# Designing an antibody against a TfoX domain protein

The surface this antibody covers combines helices, a proline-bearing loop and neighbouring strands, with acidic side chains scattered among hydrophobic ones. It belongs to a TfoX N-terminal domain-containing protein from Rhodocyclales. All structures and outcomes here are computed predictions, with no binding measurements behind them.

Target sequence: MTVSREYVDYLLECLAPLGRVVSRRMFGGVGLFLDGLMFAIVLDDLLWLKADDTNRGEFTALDLPPFTYPRQGKLTALSYYRAPDEALDAPHALLPWARSAFAAALRAAASSSSRTARAAGASYPS

Starting antibody Fv: VH: QVQLVQSGAEVKKPGSSVKVSCKASGGGLRTYTISWVRQAPGQGLEYLGWIDMYTLFTKYNEKFKGRVTITADKSTSTAYMELSSLRSEDTAVYYCARLDAGGRGNKDSFYWGQGTMVTVSS VL: DVVMTQSPLSLPVTLGQPASISCRSSQSLVTSLGITFLYWFQQRPGQSPRRLIYKAYIRDSGVPDRFSGSGSGTDFTLKISRVEAEDVGVYYCMQVLADPRTFGQGTKLEIK

Predicted complex (target, then binder):
């Protein structure tokens, strides 16, 4: 299933209060960026939000799974979790979740100065 | 309208394995999870893990790592929990539970199976 | 693991009177999203558990309004305003924020 332009446009409209969110085509889907930092992925018309050790519990508490893909015959999980259905009901419901995801992106950027060129070779961000 | 039907009671010897099934019907949702919880006779509830029925991602209680395996067959909407190296303290009722993430206006989102008694004795 | 401590463990109540069950978590269950990740379950004798309350305060569908949840951060209460015969059973709180999810020990409610 491809990514609907209408759905991405809806998400961008909902996220306008967060700031200037831009979308970029990614392998198999669309990345959502704020201030140059990716905080969400749209794939198969599902929204996946960046998480880390600080905010992961918010997703797992609602049984929301991470995005997974096959790598070398094994399922590999990205640190992006499915947004709850209720967050997609309205802009005011989505924004708190998006802020949590962007905060995770900010934390990752603050700690990533030691990340190597090897990580840049992967098609999925972390 | 959602129903979770589990496989029947089992009597097992120590050291063997048991595999309990949980068939979900109704609801028509694209994605949901199946969790596994057990209850020893006269005791409280203990969480084992969960599986997402769309991605097949699993999460286990680390206390059971190496002994519990949760799988699913999407074509039959059936989840499985297998517990290996059984001991007498694994005697319990094993429940599956389905969480449908809250939808727009939908308030019925958490369903339990009927339970499967597993007895481990020599 | 997050420890969930219920009190009392046994709660005999006169029919028609209120009941109150306490649950304490070893860590906060509320996040910056303002969501409190605490469930309450009822298990009648011989039956599977049934969710009563989710997100600490919200009654599940079909749960009578005599059941209510309250509390903050680490301290939570399930209240039954008027106990009825069908309320006999064991009540469990469960935290769903941290892995693994953990339950309280249970509170057995009986009519005396």
């Amino acid at each position: 299933m491809t990514v609907s332009r209408e759905y991405v446009d809806y998400l961008l409209e909902c996220l306008a209060p967060l700031g200037r969110v831009v979308s970029r085509r990614m392998f198999g889907g669309v990345g959502l960026f704020l201030d140059g930092l990716m905080f969400a992925i749209v794939l198969d018309d599902l929204l996946w939000l960046k998480a880390d050790d600080t905010n992961r519990g918010e997703f797992t508490a609602l049984d929301l799974p991470p995005f997974t893909y096959p790598r070398q015959g094994k399922l590999t999980a990205l640190s992006y979790y499915r947004a709850p259905d209720e967050a997609l009901d309205a802009p005011h419901a989505l924004l708190p979740w998006a802020r949590s995801a962007f905060a995770a992106a900010l934390r990752a950027a603050a700690s990533s100065s030691s990340r190597t060129a090897r990580a840049a070779g992967a098609s999925y961000p972390s | 309208q959602v129903q979770l039907v589990q496989s029947g009671a089992e009597v097992k010897k120590p050291g063997s394995s048991v595999k309990v099934s949980c068939k979900a019907s109704g609801g028509g949702l694209r994605t949901y999870t199946i969790s596994w919880v057990r209850q020893a006779p006269g005791q409280g509830l203990e969480y084992l893990g969960w599986i997402d029925m769309y991605t097949l991602f699993t999460k286990y209680n680390e206390k059971f790592k190496g002994r519990v395996t949760i799988t699913a067959d999407k074509s039959t909407s059936t989840a499985y929990m297998e517990l290996s190296s059984l001991r007498s303290e694994d005697t319990a009722v094993y429940y599956c539970a389905r969480l449908d993430a809250g939808g727009r206006g939908n308030k019925d989102s958490f369903y339990w199976g009927q339970g499967t008694m597993v007895t481990v004795s020599s | 693991d997050v420890v969930m401590t219920q009190s009392p463990l046994s709660l005999p109540v006169t029919l028609g009177q209120p009941a109150s069950i306490s649950c304490r978590s070893s860590q906060s269950l509320v996040t910056s999203l303002g969501i409190t990740f605490l469930y309450w379950f009822q298990q009648r004798p011989g039956q599977s558990p049934r969710r009563l309350i989710y997100k600490a305060y919200i009654r599940d569908s079909g749960v009578p309004d005599r059941f209510s949840g309250s509390g903050s951060g680490t301290d939570f209460t399930l209240k039954i305003s008027r106990v009825e015969a069908e309320d006999v059973g064991v009540y469990y709180c469960m935290q769903v924020l941290a892995d693994p999810r953990t339950f309280g020990q249970g509170t057995k409610l009986e009519i005396k």

Antibody residues are marked HC (heavy chain) or LC (light chain) and numbered sequentially along each chain; unmarked residues are the target's. Each round starts from the baseline, the best design so far, and is compared with it.

## Round 1: HC F57V + LC F37W

What happens when one interface phenylalanine shrinks and another grows?

Prediction: The variant is predicted to bind worse and is set aside. In the baseline, HC Phe57 in CDR-H2 lies against Pro65, Pro66 and Thr68, while LC Phe37 in CDR-L1 covers Glu58, Ala61 and Leu62. The variant cannot be placed reliably on the target, and either size change could be responsible.

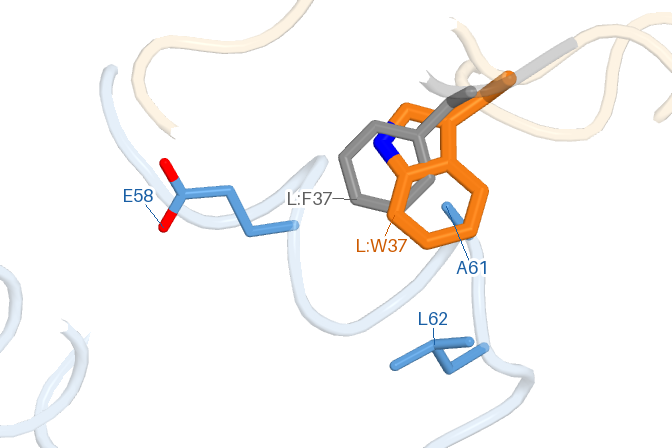
LC F37W beside Glu58, Ala61 and Leu62, with the old side chain gray, the new one orange and target residues blue. Dashes in these pictures mark polar contacts in a single prediction; some don't hold up in repeat predictions, and the text doesn't count them.

## Round 2: LC F37R

How does arginine fare in place of the ring beside acidic Glu58?

Prediction: Predicted affinity decreases, so LC Phe37 stays. No dependable binding arrangement emerges. A flexible, charged side chain is probably a poor cover for nonpolar Ala61 and Leu62, even with an acid nearby.

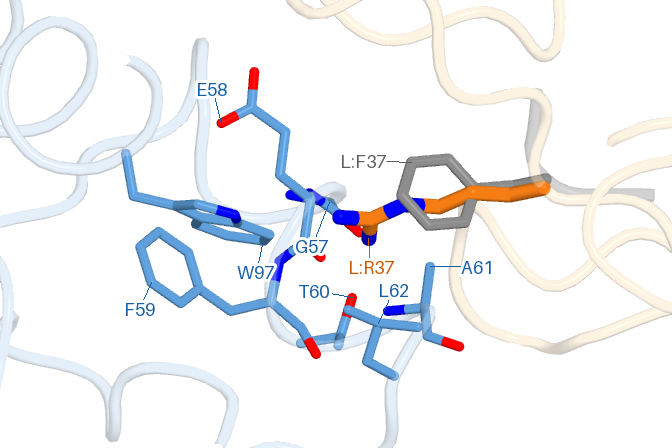
LC F37R overlaid on the baseline pose, near Glu58, Ala61, Leu62 and Trp97.

## Round 3: HC F57L + HC L99D

What follows from leucine in CDR-H2 and aspartate in CDR-H3?

Prediction: The pair is predicted to diminish binding and is dropped. HC Leu99 rests against Asp63, so aspartate there would bring like charges together. HC F57L also removes the ring from Pro65 and Pro66. Both are plausible costs, but the variant's own contacts are uncertain.

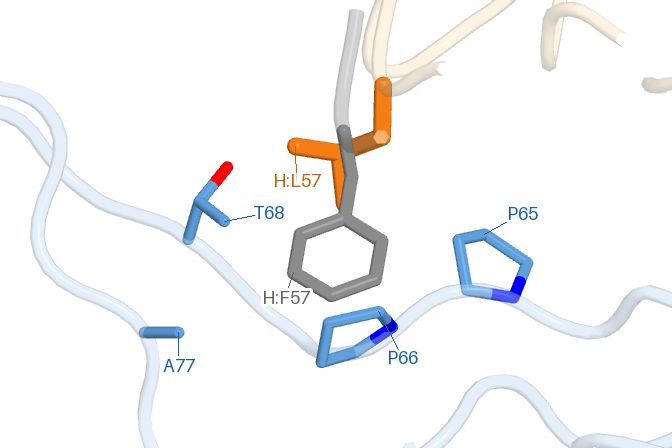
HC F57L with Pro65, Pro66, Thr68 and Ala77.

## Round 4: HC D52S

What does exchanging a CDR-H2 aspartate for serine do?

Prediction: It brings a predicted gain and becomes the baseline. HC Ser52 gives up the salt bridge to Arg82 but still touches Pro65. Nearby, HC Tyr54 and HC Thr55 now reach Trp48, and HC Thr55 also meets Pro65. The smaller residue may let the loop settle closer.

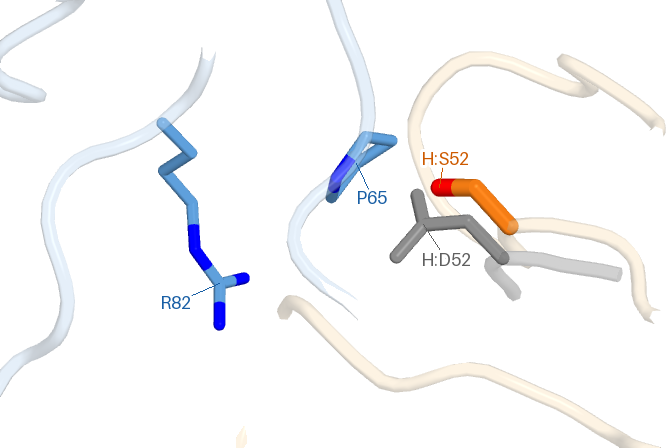
HC D52S with Pro65 and Arg82.

## Round 5: LC T31S + LC V96T

How much do two subtle light-chain mutations matter?

Prediction: Predicted affinity increases greatly, and both are carried forward. In CDR-L1, LC Ser31 hydrogen-bonds to Glu58, which threonine only leaned against. In CDR-L3, LC Thr96 keeps valine's packing against Ala61 and adds a hydrogen bond to its backbone. The LC Ser32 backbone also gains a bond to Glu58. Well-placed hydroxyls probably explain the result, though neither mutation is tested alone.

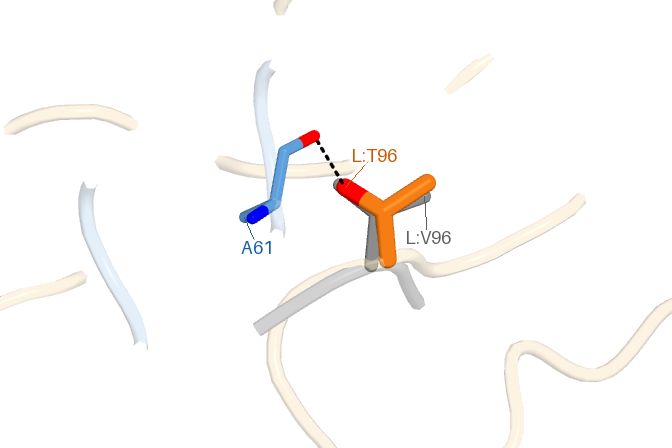
LC V96T beside Ala61.

## Round 6: HC Y54A + HC L56G

What if two CDR-H2 side chains are cut back?

Prediction: A large predicted loss follows, and the baseline stands. HC Tyr54 hydrogen-bonds to Asp44 and lies against Leu46 and Trp48, whereas HC Leu56 only grazes Leu75. Neither replacement holds a lasting contact, and CDR-H1 loses bonds to Asp44 and Arg82. The missing tyrosine seems the likelier cause, although glycine could also loosen the loop.

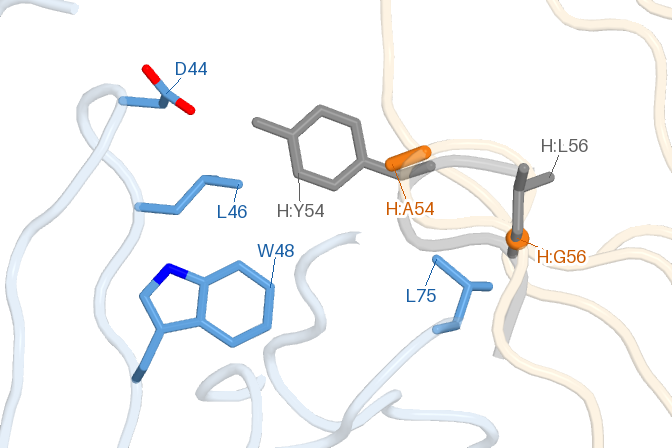
HC Y54A + HC L56G with Asp44, Leu46, Trp48 and Leu75.

## Round 7: HC T33F + LC F37Y

What comes of adding a ring to CDR-H1 and a hydroxyl to CDR-L1?

Prediction: Together they are predicted to destabilize the complex severely, and neither is kept. Phenylalanine cannot make the hydrogen bond that HC Thr33 offers Asp63, and tyrosine may crowd the site at Ala61 and Leu62. With no trustworthy model of the bound variant, both explanations remain tentative.

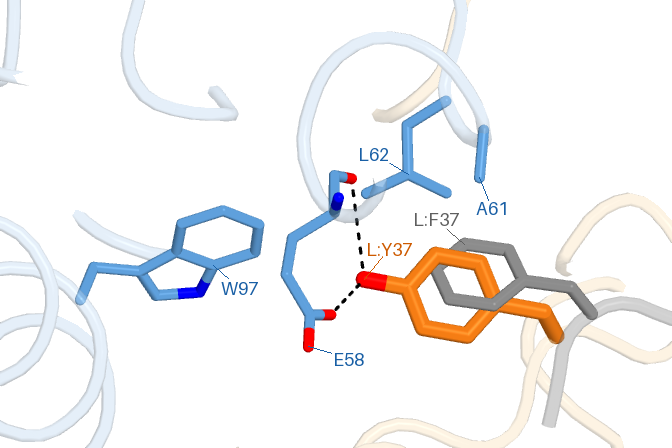
LC F37Y among Glu58, Ala61, Leu62 and Trp97.

## Round 8: LC F37W

What does the tryptophan from round 1 do alone on the current baseline?

Prediction: This design is predicted to bind far worse, so phenylalanine remains. LC Trp37 still touches Ala61 and Leu62, and CDR-H3 gains packing against Leu62. However, HC Thr33 loses its hydrogen bond to Asp63, and HC Thr55 loses its packing with Pro65 and its backbone bond to Thr68. The larger ring may shift the antibody enough to disturb these heavy-chain contacts.

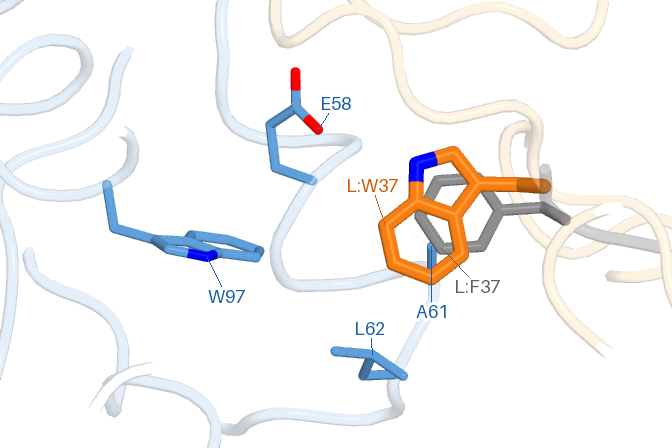
LC F37W among Glu58, Ala61, Leu62 and Trp97.

## Round 9: HC T33S + HC S52D

What if aspartate returns to CDR-H2 alongside a serine in CDR-H1?

Prediction: Predicted affinity is about the same, and the baseline is retained. HC Ser33 preserves the hydrogen bond and packing with Asp63. HC Asp52 regains its salt bridge to Arg82 and CDR-H3 adds contacts, but HC Thr31 loses its bonds to Arg82 and HC Tyr54 leaves Trp48. These shifts may roughly cancel.

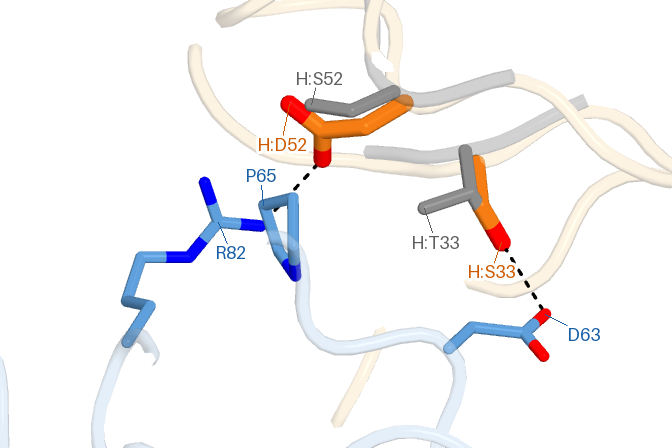
HC T33S + HC S52D with Asp63, Pro65 and Arg82.

## Round 10: HC R104G + LC S31D

How does the complex respond to removing an arginine and adding an aspartate?

Prediction: The combination is predicted to diminish binding sharply and is discarded. In the baseline, HC Arg104 in CDR-H3 bonds to Asp89 through its backbone, and LC Ser31 bonds to Glu58. The variant's placement is unresolved, but aspartate could repel Glu58, and glycine could make CDR-H3 too mobile.

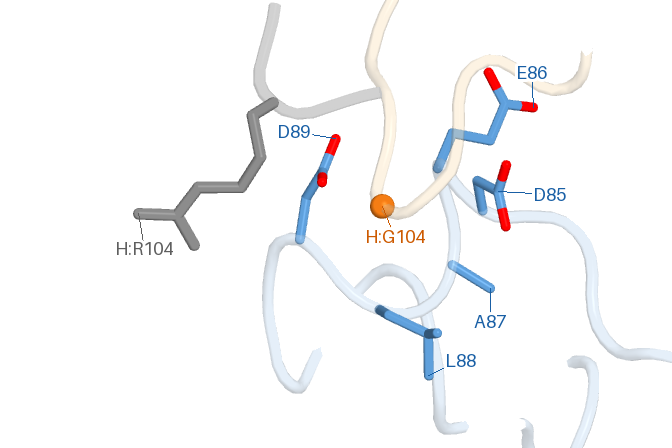
HC R104G overlaid on the baseline pose, near Asp85, Glu86, Leu88 and Asp89.

## Round 11: HC L56V + HC F57N

How do valine and asparagine fare side by side in CDR-H2?

Prediction: Predicted affinity decreases steeply, leaving the baseline in place. No convincing complex is modelled. Since HC Leu56 hardly reaches Leu75, suspicion falls mainly on losing HC Phe57: aromatic rings stack well against prolines such as Pro65 and Pro66, and a small amide offers much less surface.

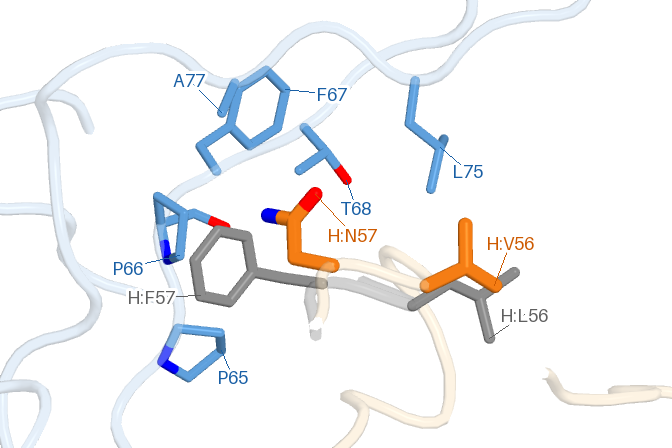
HC L56V + HC F57N overlaid on the baseline pose, near Pro65, Pro66, Thr68 and Leu75.

## Round 12: LC S32G

Does the side chain of this CDR-L1 serine matter?

Prediction: The variant is predicted to bind about equally well, and serine stays. Glycine loses the side-chain hydrogen bond to Glu58 but keeps the backbone one, suggesting that the hydroxyl adds little. HC Lys59 also slips off Thr60 at no evident cost.

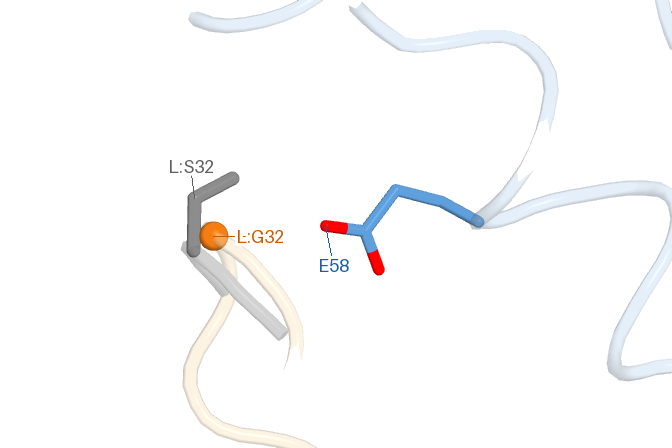
LC S32G beside Glu58.

## Round 13: HC W50R + LC R101W

What if a tryptophan and an arginine trade places between the chains?

Prediction: The swap produces a large predicted loss and is not adopted. HC Trp50 in CDR-H2 spans Thr60, Asp63 and Pro65. LC Arg101 in CDR-L3 bonds to the Thr60 backbone and forms a salt bridge with Asp63. The variant has no well-defined binding position despite its unchanged net charge, suggesting that the placement of ring and charge matters.

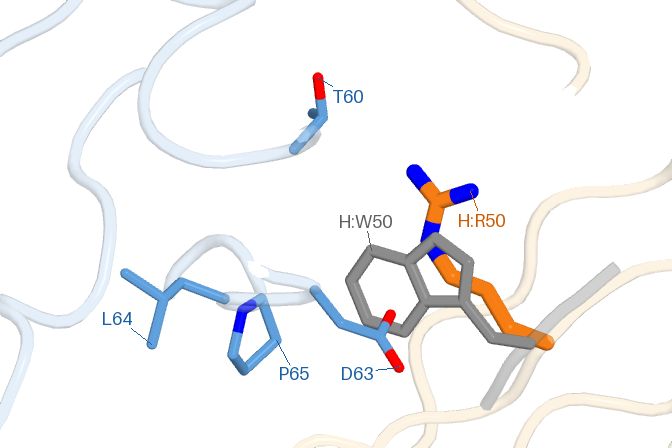
HC W50R with Thr60, Asp63, Leu64 and Pro65.

## Round 14: HC D108E + LC I58N

What is the effect of a longer acid in CDR-H3 and a polar residue in CDR-L2?

Prediction: The pair is predicted to boost binding and joins the baseline. Neither original residue contacts the target consistently, nor does LC Asn58, and HC Glu108 sits near the like-charged Glu86. These direct contacts do not explain the gain. The effect may come through the shape of CDR-H3: HC Gly102 gains a backbone-to-backbone bond with Glu86, and HC Arg104 now lies against Asp85 and Leu88.

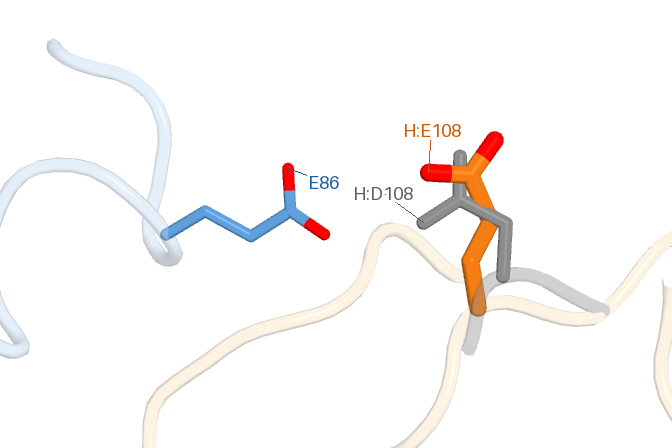
HC D108E near Glu86.

## Round 15: HC S35R + HC R104S

What happens when CDR-H1 gains an arginine and CDR-H3 gives one up?

Prediction: The mutations are predicted to destabilize the complex and are left behind. HC Arg35 forms a salt bridge with Asp63, where serine had no stable contact. HC Ser104 keeps the backbone bond to Asp89 but loses arginine's packing against Tyr7, Asp85 and Leu88. Contacts from HC Thr31 to Arg82 and HC Trp50 to Thr60 also drop away. The losses apparently outweigh the new charge pair.

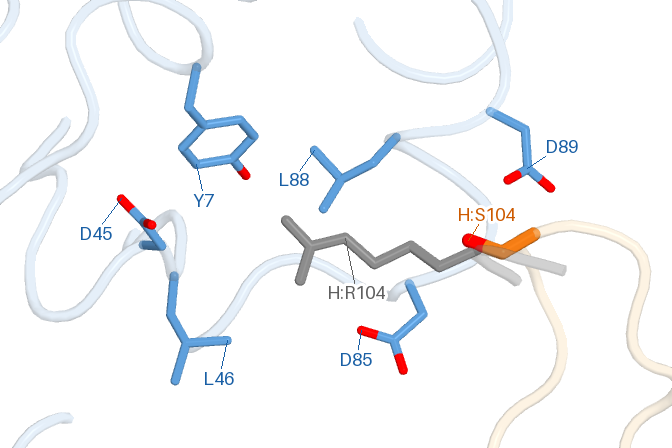
HC R104S with Tyr7, Asp85, Leu88 and Asp89.

## Round 16: LC S32H

How does histidine compare with serine at this CDR-L1 position?

Prediction: Predicted binding is essentially unchanged, and the baseline holds. Like glycine, histidine keeps only the backbone bond to Glu58, again suggesting that the main chain does the work here.

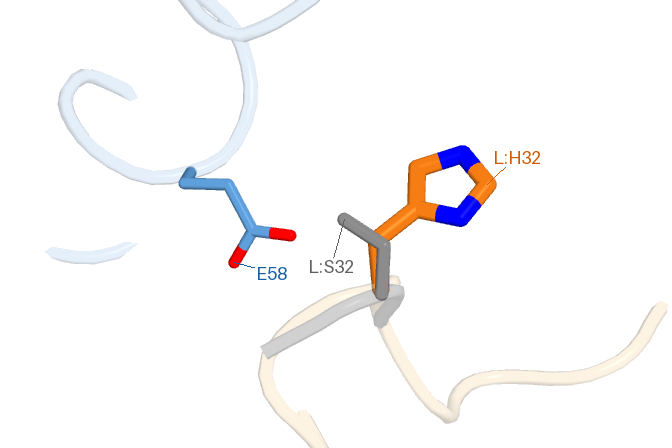
LC S32H beside Glu58.

## The resulting design

The best design is the one from round 14, carrying HC D52S + HC D108E + LC T31S + LC I58N + LC V96T. It is predicted to bind far better than the starting antibody, and its interface is modelled with confidence.

Final sequence: VH: QVQLVQSGAEVKKPGSSVKVSCKASGGGLRTYTISWVRQAPGQGLEYLGWISMYTLFTKYNEKFKGRVTITADKSTSTAYMELSSLRSEDTAVYYCARLDAGGRGNKESFYWGQGTMVTVSS VL: DVVMTQSPLSLPVTLGQPASISCRSSQSLVSSLGITFLYWFQQRPGQSPRRLIYKAYNRDSGVPDRFSGSGSGTDFTLKISRVEAEDVGVYYCMQTLADPRTFGQGTKLEIK

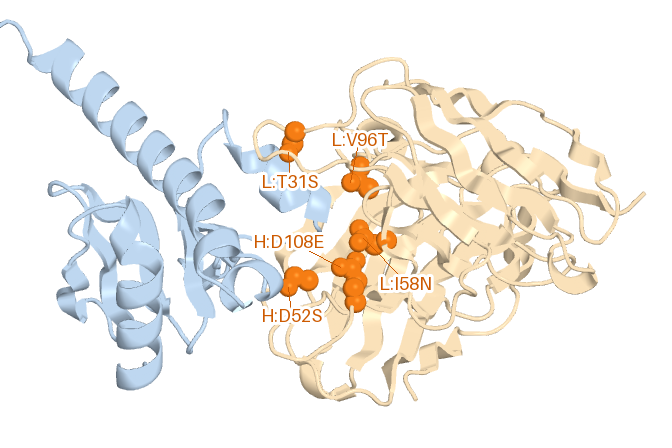
The whole final complex, with the target pale blue, the antibody pale orange and side chains that differ from the start as orange spheres.

## What does this target want from a binder?

Along the stretch from Glu58 to Asp63, the predictions favor small hydrogen-bond donors: LC Ser31, LC Thr96, and threonine or possibly serine at HC 33. LC Arg101 supplies the countercharge for Asp63. LC 32 works through its backbone and tolerates serine, glycine or histidine.

They also favor keeping the aromatic residues: LC Phe37 over Ala61 and Leu62, HC Trp50 and HC Phe57 around Pro65, and HC Tyr54 against Leu46 and Trp48. The evidence is firmest for LC Phe37, the only one mutated alone. Serine at HC 52 appears to help CDR-H2 pack, and the long HC Arg104 side chain extends the interface to Tyr7, Asp85 and Leu88.

The predictions argue against larger or charged residues at LC 37 and, less directly, against trimming the CDR-H2 rings or placing acids against Glu58 and Asp63. They give little support to adding a salt bridge at the expense of the surrounding packing and hydrogen bonds.